Engineer: The target is an ABC transporter from Alphaproteobacteria, possibly just one domain of it: MINSDIELIGLSKNYGANKIVRDIDLDIPQGEFVSILGPSGCGKTTTLNMIAGFTAPTSGQIRVRGHDQAGVPPERRKIGLVFQNYALFPHMTVGENVAFGLKMQRKGRAEIDNQVEKSLRSVHLDHLKDRYPKELSGGQQQRTALARAIAPKPSLLLLDEPLSNLDLKLREAMRIELKEVQQELGITFVYVTHDQEEAMAMSDRVVVMHEGIIAQVGSPRAESYQSASYPAAAK

The starting binder is a nanobody, numbered sequentially rather than by an antibody scheme: EVQLVESGGGLVQTGGSLRLSCTASGSLANFLAMGWYRQVPGTQYELVAGIDIQRITAYEDSVKGRFTISRDNAKNTLYLQMNSLKPEDTGMYYCAGLAYGAKEYSWGQGTQVTVSS

Where does it sit?

Analyst: On a hydrophobic surface that includes target F54, F83, F89 and F100, with polar residues such as N85 and D160 alongside. Structures and outcomes here are all computed, with no measured affinities behind them. Each trial is compared with the best design so far, the reference.

Engineer: Binder T57, in CDR2, only grazes target F100 and M104. Is the target predicted to be bound less tightly after T57D?

Analyst: No, about equally tightly, so the reference stays. Aspartate is just as peripheral, which probably explains the tolerance. Binder L47 gains contacts with target F89 and M92, without evident benefit.

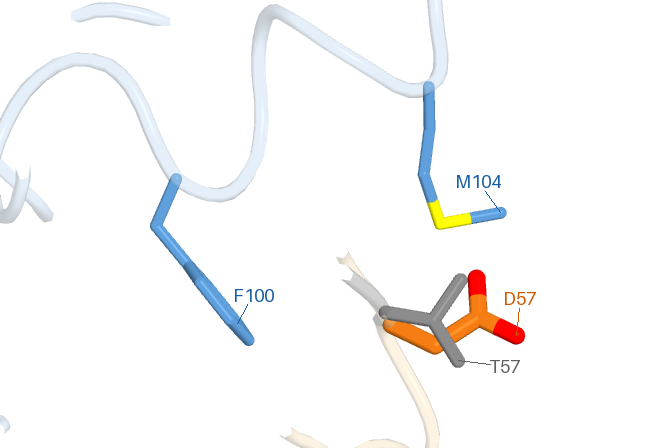
T57D with target F100 and M104, showing the old side chain in gray, the new in orange and target residues in blue. Dashes in these pictures mark polar contacts in a single prediction; a bond that most other predictions lack is treated as absent in the text.

Engineer: D52 in CDR2 rests against target F100. Would the D52I variant be expected to lose grip?

Analyst: Yes, its predicted grip loosens greatly. No reliable binding pose emerges, so contacts cannot explain it. The position may need a polar side chain.

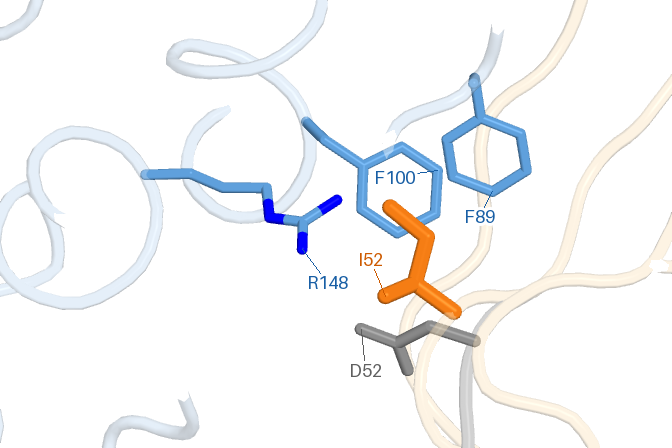
D52I laid onto the earlier design's pose, with target F89, F100 and R148.

Engineer: A33 in CDR1 touches target F89. Tell me whether A33V gains or loses predicted affinity.

Analyst: It gains predicted affinity and becomes the reference. Valine keeps target F89 and also reaches A87, probably filling a small hydrophobic gap.

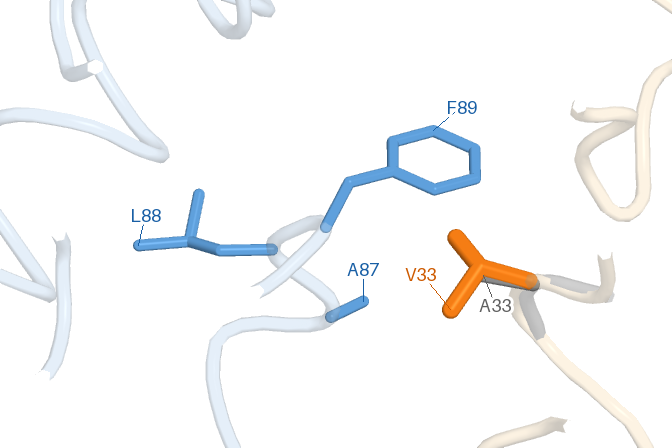
A33V with target A87, L88 and F89.

Engineer: G50 in CDR2 hardly meets target F89 and F100. Will modelled binding be less tight after G50S?

Analyst: Yes, far less tight in the prediction, and the binder cannot be placed with confidence. Perhaps even serine is too large here, or the backbone needs glycine's flexibility.

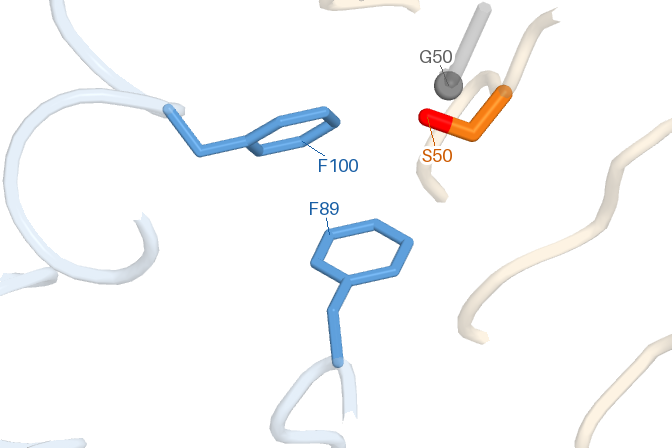
G50S with target F89 and F100.

Engineer: L32 in CDR1 lies against target F83 and A87, and binder D52 against target F100. Would L32F with D52Y loosen the predicted grip?

Analyst: Yes, the modelled grip is much looser, with no dependable pose. The rings may crowd the interface, but neither edit can be blamed alone.

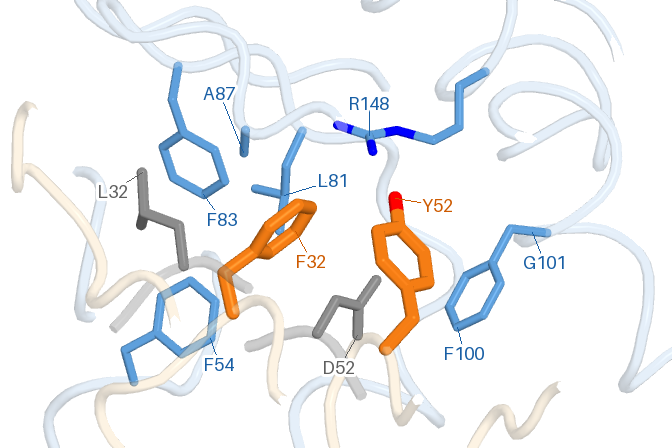
L32F and D52Y with target residues including F83, A87 and F100.

Engineer: A58 in CDR2 contacts target F100, while G101 in CDR3 just brushes target N85. Does A58G with G101R gain or lose computed affinity?

Analyst: It gains computed affinity, and both edits join the reference. G58 keeps little contact with target F100, but R101 lies against target Q84 and forms salt bridges with D160 and E161. Charge pairing is a plausible contributor, though this trial does not separate the edits.

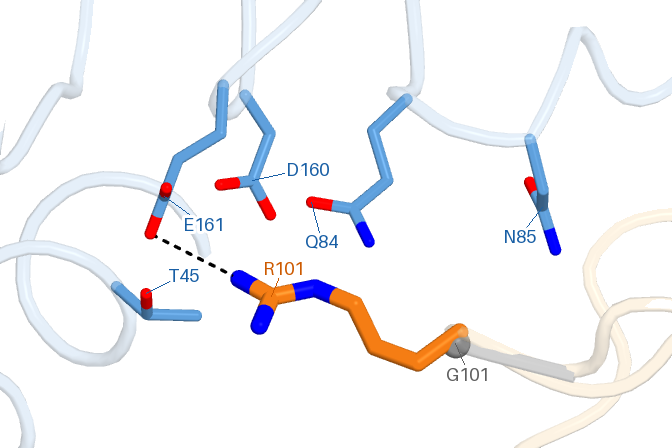
G101R with target Q84, D160, E161 and their neighbors.

Engineer: I51 in CDR2 has only marginal contact with target F89 and F100. Is the target expected to be held less tightly after I51M?

Analyst: No, predicted binding is about the same, and I51 stays. Methionine is equally marginal, likely why it matters little. Binder Q54 adds a backbone-to-backbone hydrogen bond with target E75, to no clear advantage.

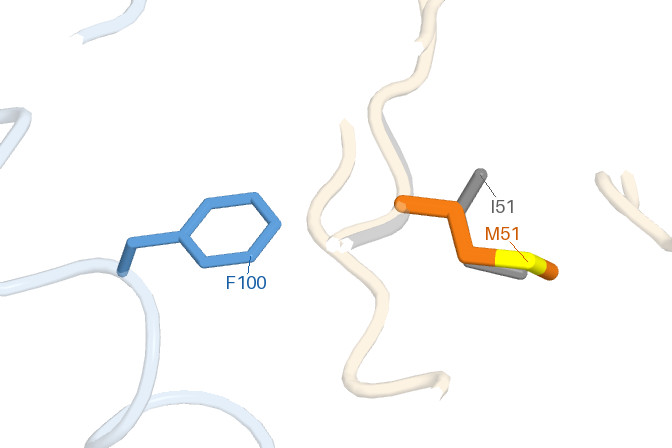
I51M with target F100.

Engineer: Binder G50 skims target F89 and F100. Y100 in CDR3 touches target T45 and D160, hydrogen-bonding to the latter. Would G50Q with Y100T lose modelled grip?

Analyst: Yes, the predicted grip weakens sharply, and the pose is uncertain. Replacing G50 could suffice, given the serine result, so the cost of losing the tyrosine is unknown.

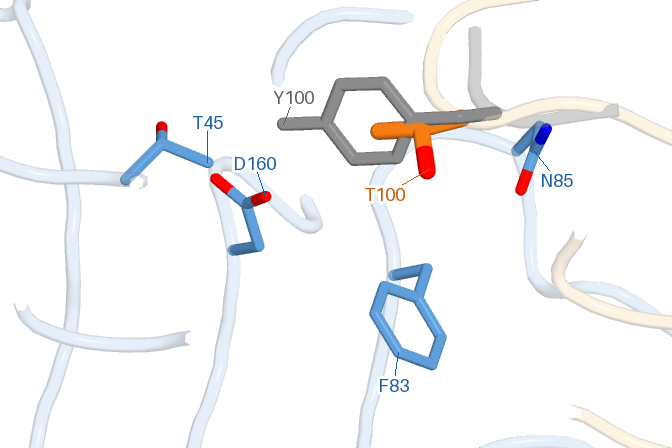
Y100T with target T45, F83, N85 and D160.

Engineer: Binder G58, like G50, only brushes target F100. Tell me whether G50L with G58Y gains or loses predicted affinity.

Analyst: It loses predicted affinity. L50 meets target F89 and F100, and Y58 meets target M92, F100 and K103. However, binder V33 loses target A87, and binder L47 loses target F89. The added bulk seems to displace existing packing.

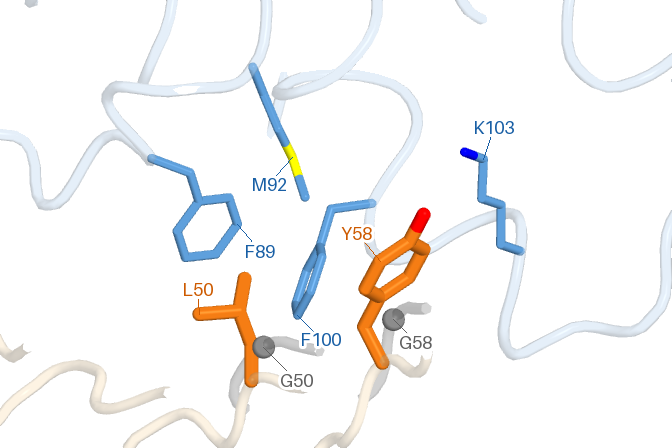
G50L and G58Y with target F89, M92, F100 and K103.

Engineer: Binder L32 contacts target F83 and A87, and binder R101 engages target Q84, D160 and E161. Will computed binding be less tight after L32N with R101N?

Analyst: Yes, it is predicted to be far weaker. N32 keeps only target F83, and N101 scarcely reaches target N85. Lost hydrophobic contact and lost salt bridges may both matter. New backbone hydrogen bonds, from binder Q54 to target E75 and binder Y100 to target N85, do not compensate.

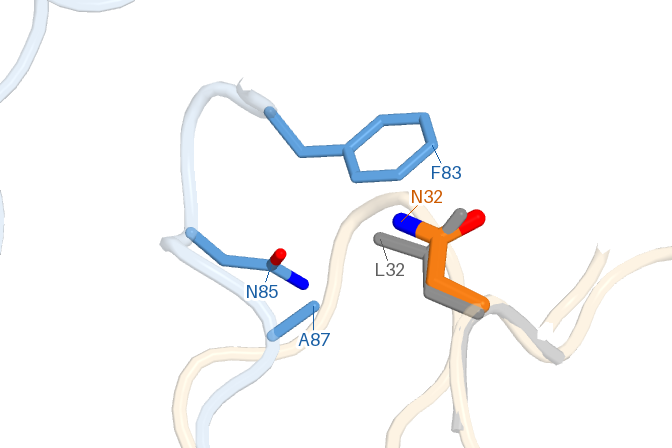
L32N with target F83, N85 and A87.

Engineer: R55 in CDR2 leans on target E75, and binder R101 pairs with target D160 and E161. Would R55G with R101I be expected to lose grip?

Analyst: Yes, its predicted grip loosens greatly. G55 hardly reaches target E75, and I101 finds no consistent contact. Both variants that replace R101 fare badly, suggesting that its charge matters, although each carries another edit.

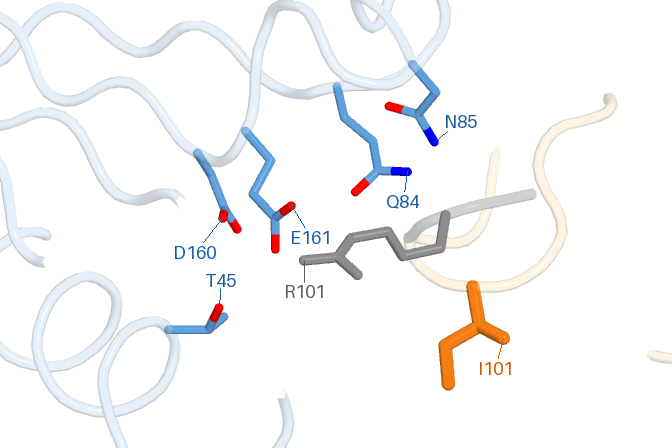
R101I with target residues including Q84, D160 and E161.

Engineer: Back at binder I51, with its faint contact to target F89 and F100, does I51V gain or lose modelled affinity?

Analyst: Neither; modelled affinity is essentially unchanged, and the reference stays. Valine's contact is just as faint, and binder Q54 again gains the backbone bond to target E75. The position appears to tolerate different hydrophobic side chains.

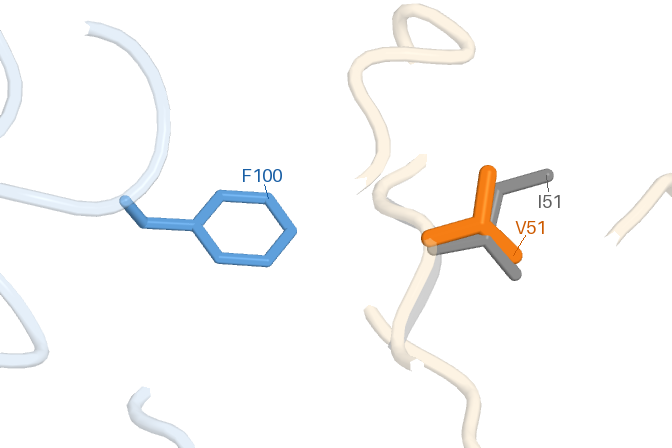
I51V with target F100.

Engineer: Q54 in CDR2 nestles against target F54 and L81 and hydrogen-bonds to the backbone of target I79. Will predicted binding be less tight after Q54F?

Analyst: Yes, the computed loss is large. Phenylalanine touches target F54, P74, E75 and L81 but cannot make that hydrogen bond. It probably leaves a polar backbone group covered and without a partner.

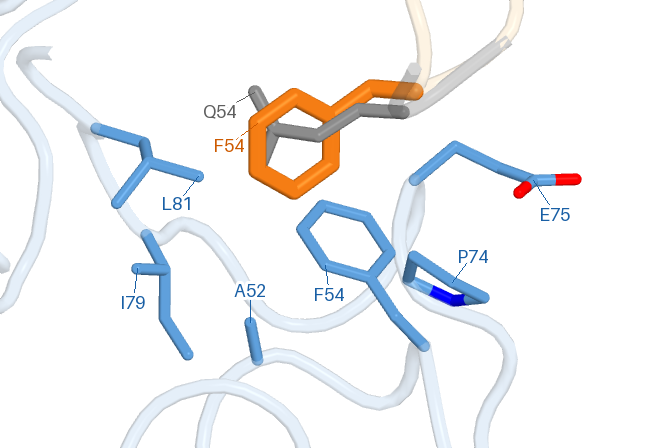
Q54F with target F54, P74, E75, I79 and L81.

Engineer: Binder G50 still only skims target F89 and F100. Would a G50Y variant lose modelled grip?

Analyst: Yes, its predicted grip is far looser. Tyrosine reaches target F89, M92 and F100, but binder V33 and L47 again lose target A87 and F89, respectively. Every variant replacing G50 does worse, suggesting that glycine lets its neighbors sit close to the target.

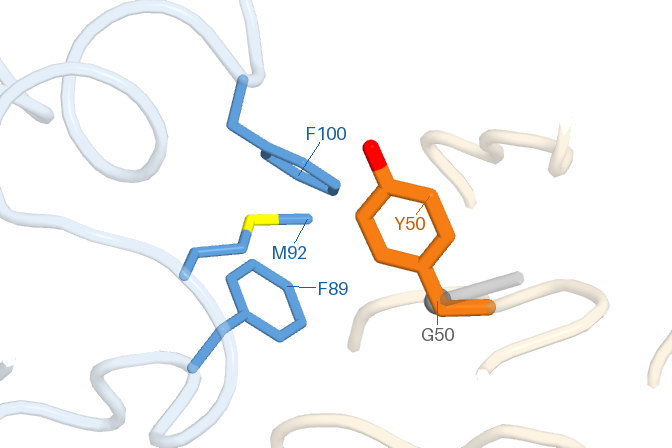
G50Y with target F89, M92 and F100.

Engineer: Binder D52 touches target F100, and the backbone of A99 in CDR3 hydrogen-bonds to target N85. Tell me whether D52T with A99L gains or loses predicted affinity.

Analyst: It gains predicted affinity and becomes the reference. Both contacts persist, and binder Q54 gains the backbone bond to target E75. That bond also appears in neutral and worse variants, so contacts do not explain the gain, and neither edit is isolated. Threonine, being small and polar, may fit where isoleucine does not.

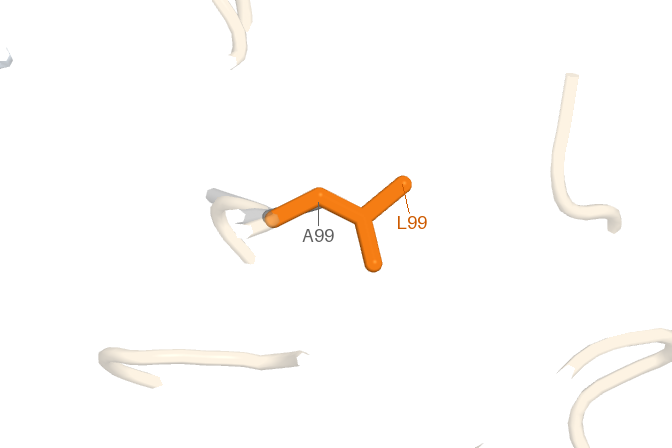
A99L, with no target residue near enough to be drawn.

Engineer: Which design is best overall?

Analyst: The one carrying A33V, D52T, A58G, A99L and G101R. It has a confidently modelled interface and is predicted to bind far better than the start: EVQLVESGGGLVQTGGSLRLSCTASGSLANFLVMGWYRQVPGTQYELVAGITIQRITGYEDSVKGRFTISRDNAKNTLYLQMNSLKPEDTGMYYCAGLLYRAKEYSWGQGTQVTVSS

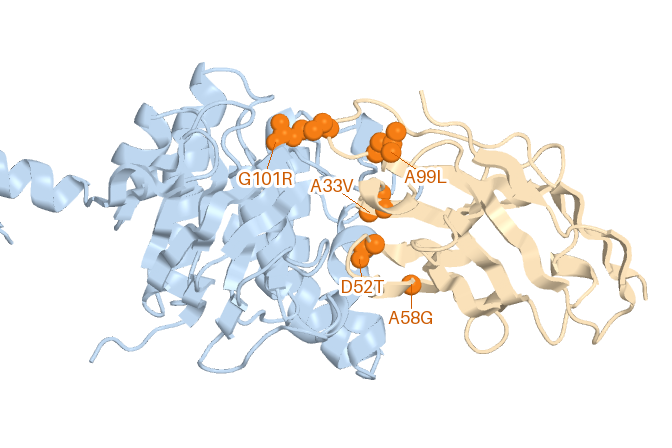
The whole final complex, with the target pale blue, the binder pale orange and side chains that differ from the start as orange spheres.

Engineer: What does this target want from a binder?

Analyst: The predictions favor moderately sized hydrophobic side chains on its aromatic surface: binder L32, V33, I53 and I56 against target F54, F83, A87, F89 and F100. They also favor matched polar partners: binder Q54 for the target's I79 backbone, Y100 for target D160, a positive R101 for target D160 and E161, and the CDR3 backbone for target N85. Framework Y37, Y45 and W107 surround target H91, though no trial tests them.

On the binder, they favor glycine at 50 and a small polar residue at 52, while 51 and 57 tolerate the edits tried. They disfavor any side chain tried at 50, an aromatic replacement for Q54, and the paired edits that remove R101.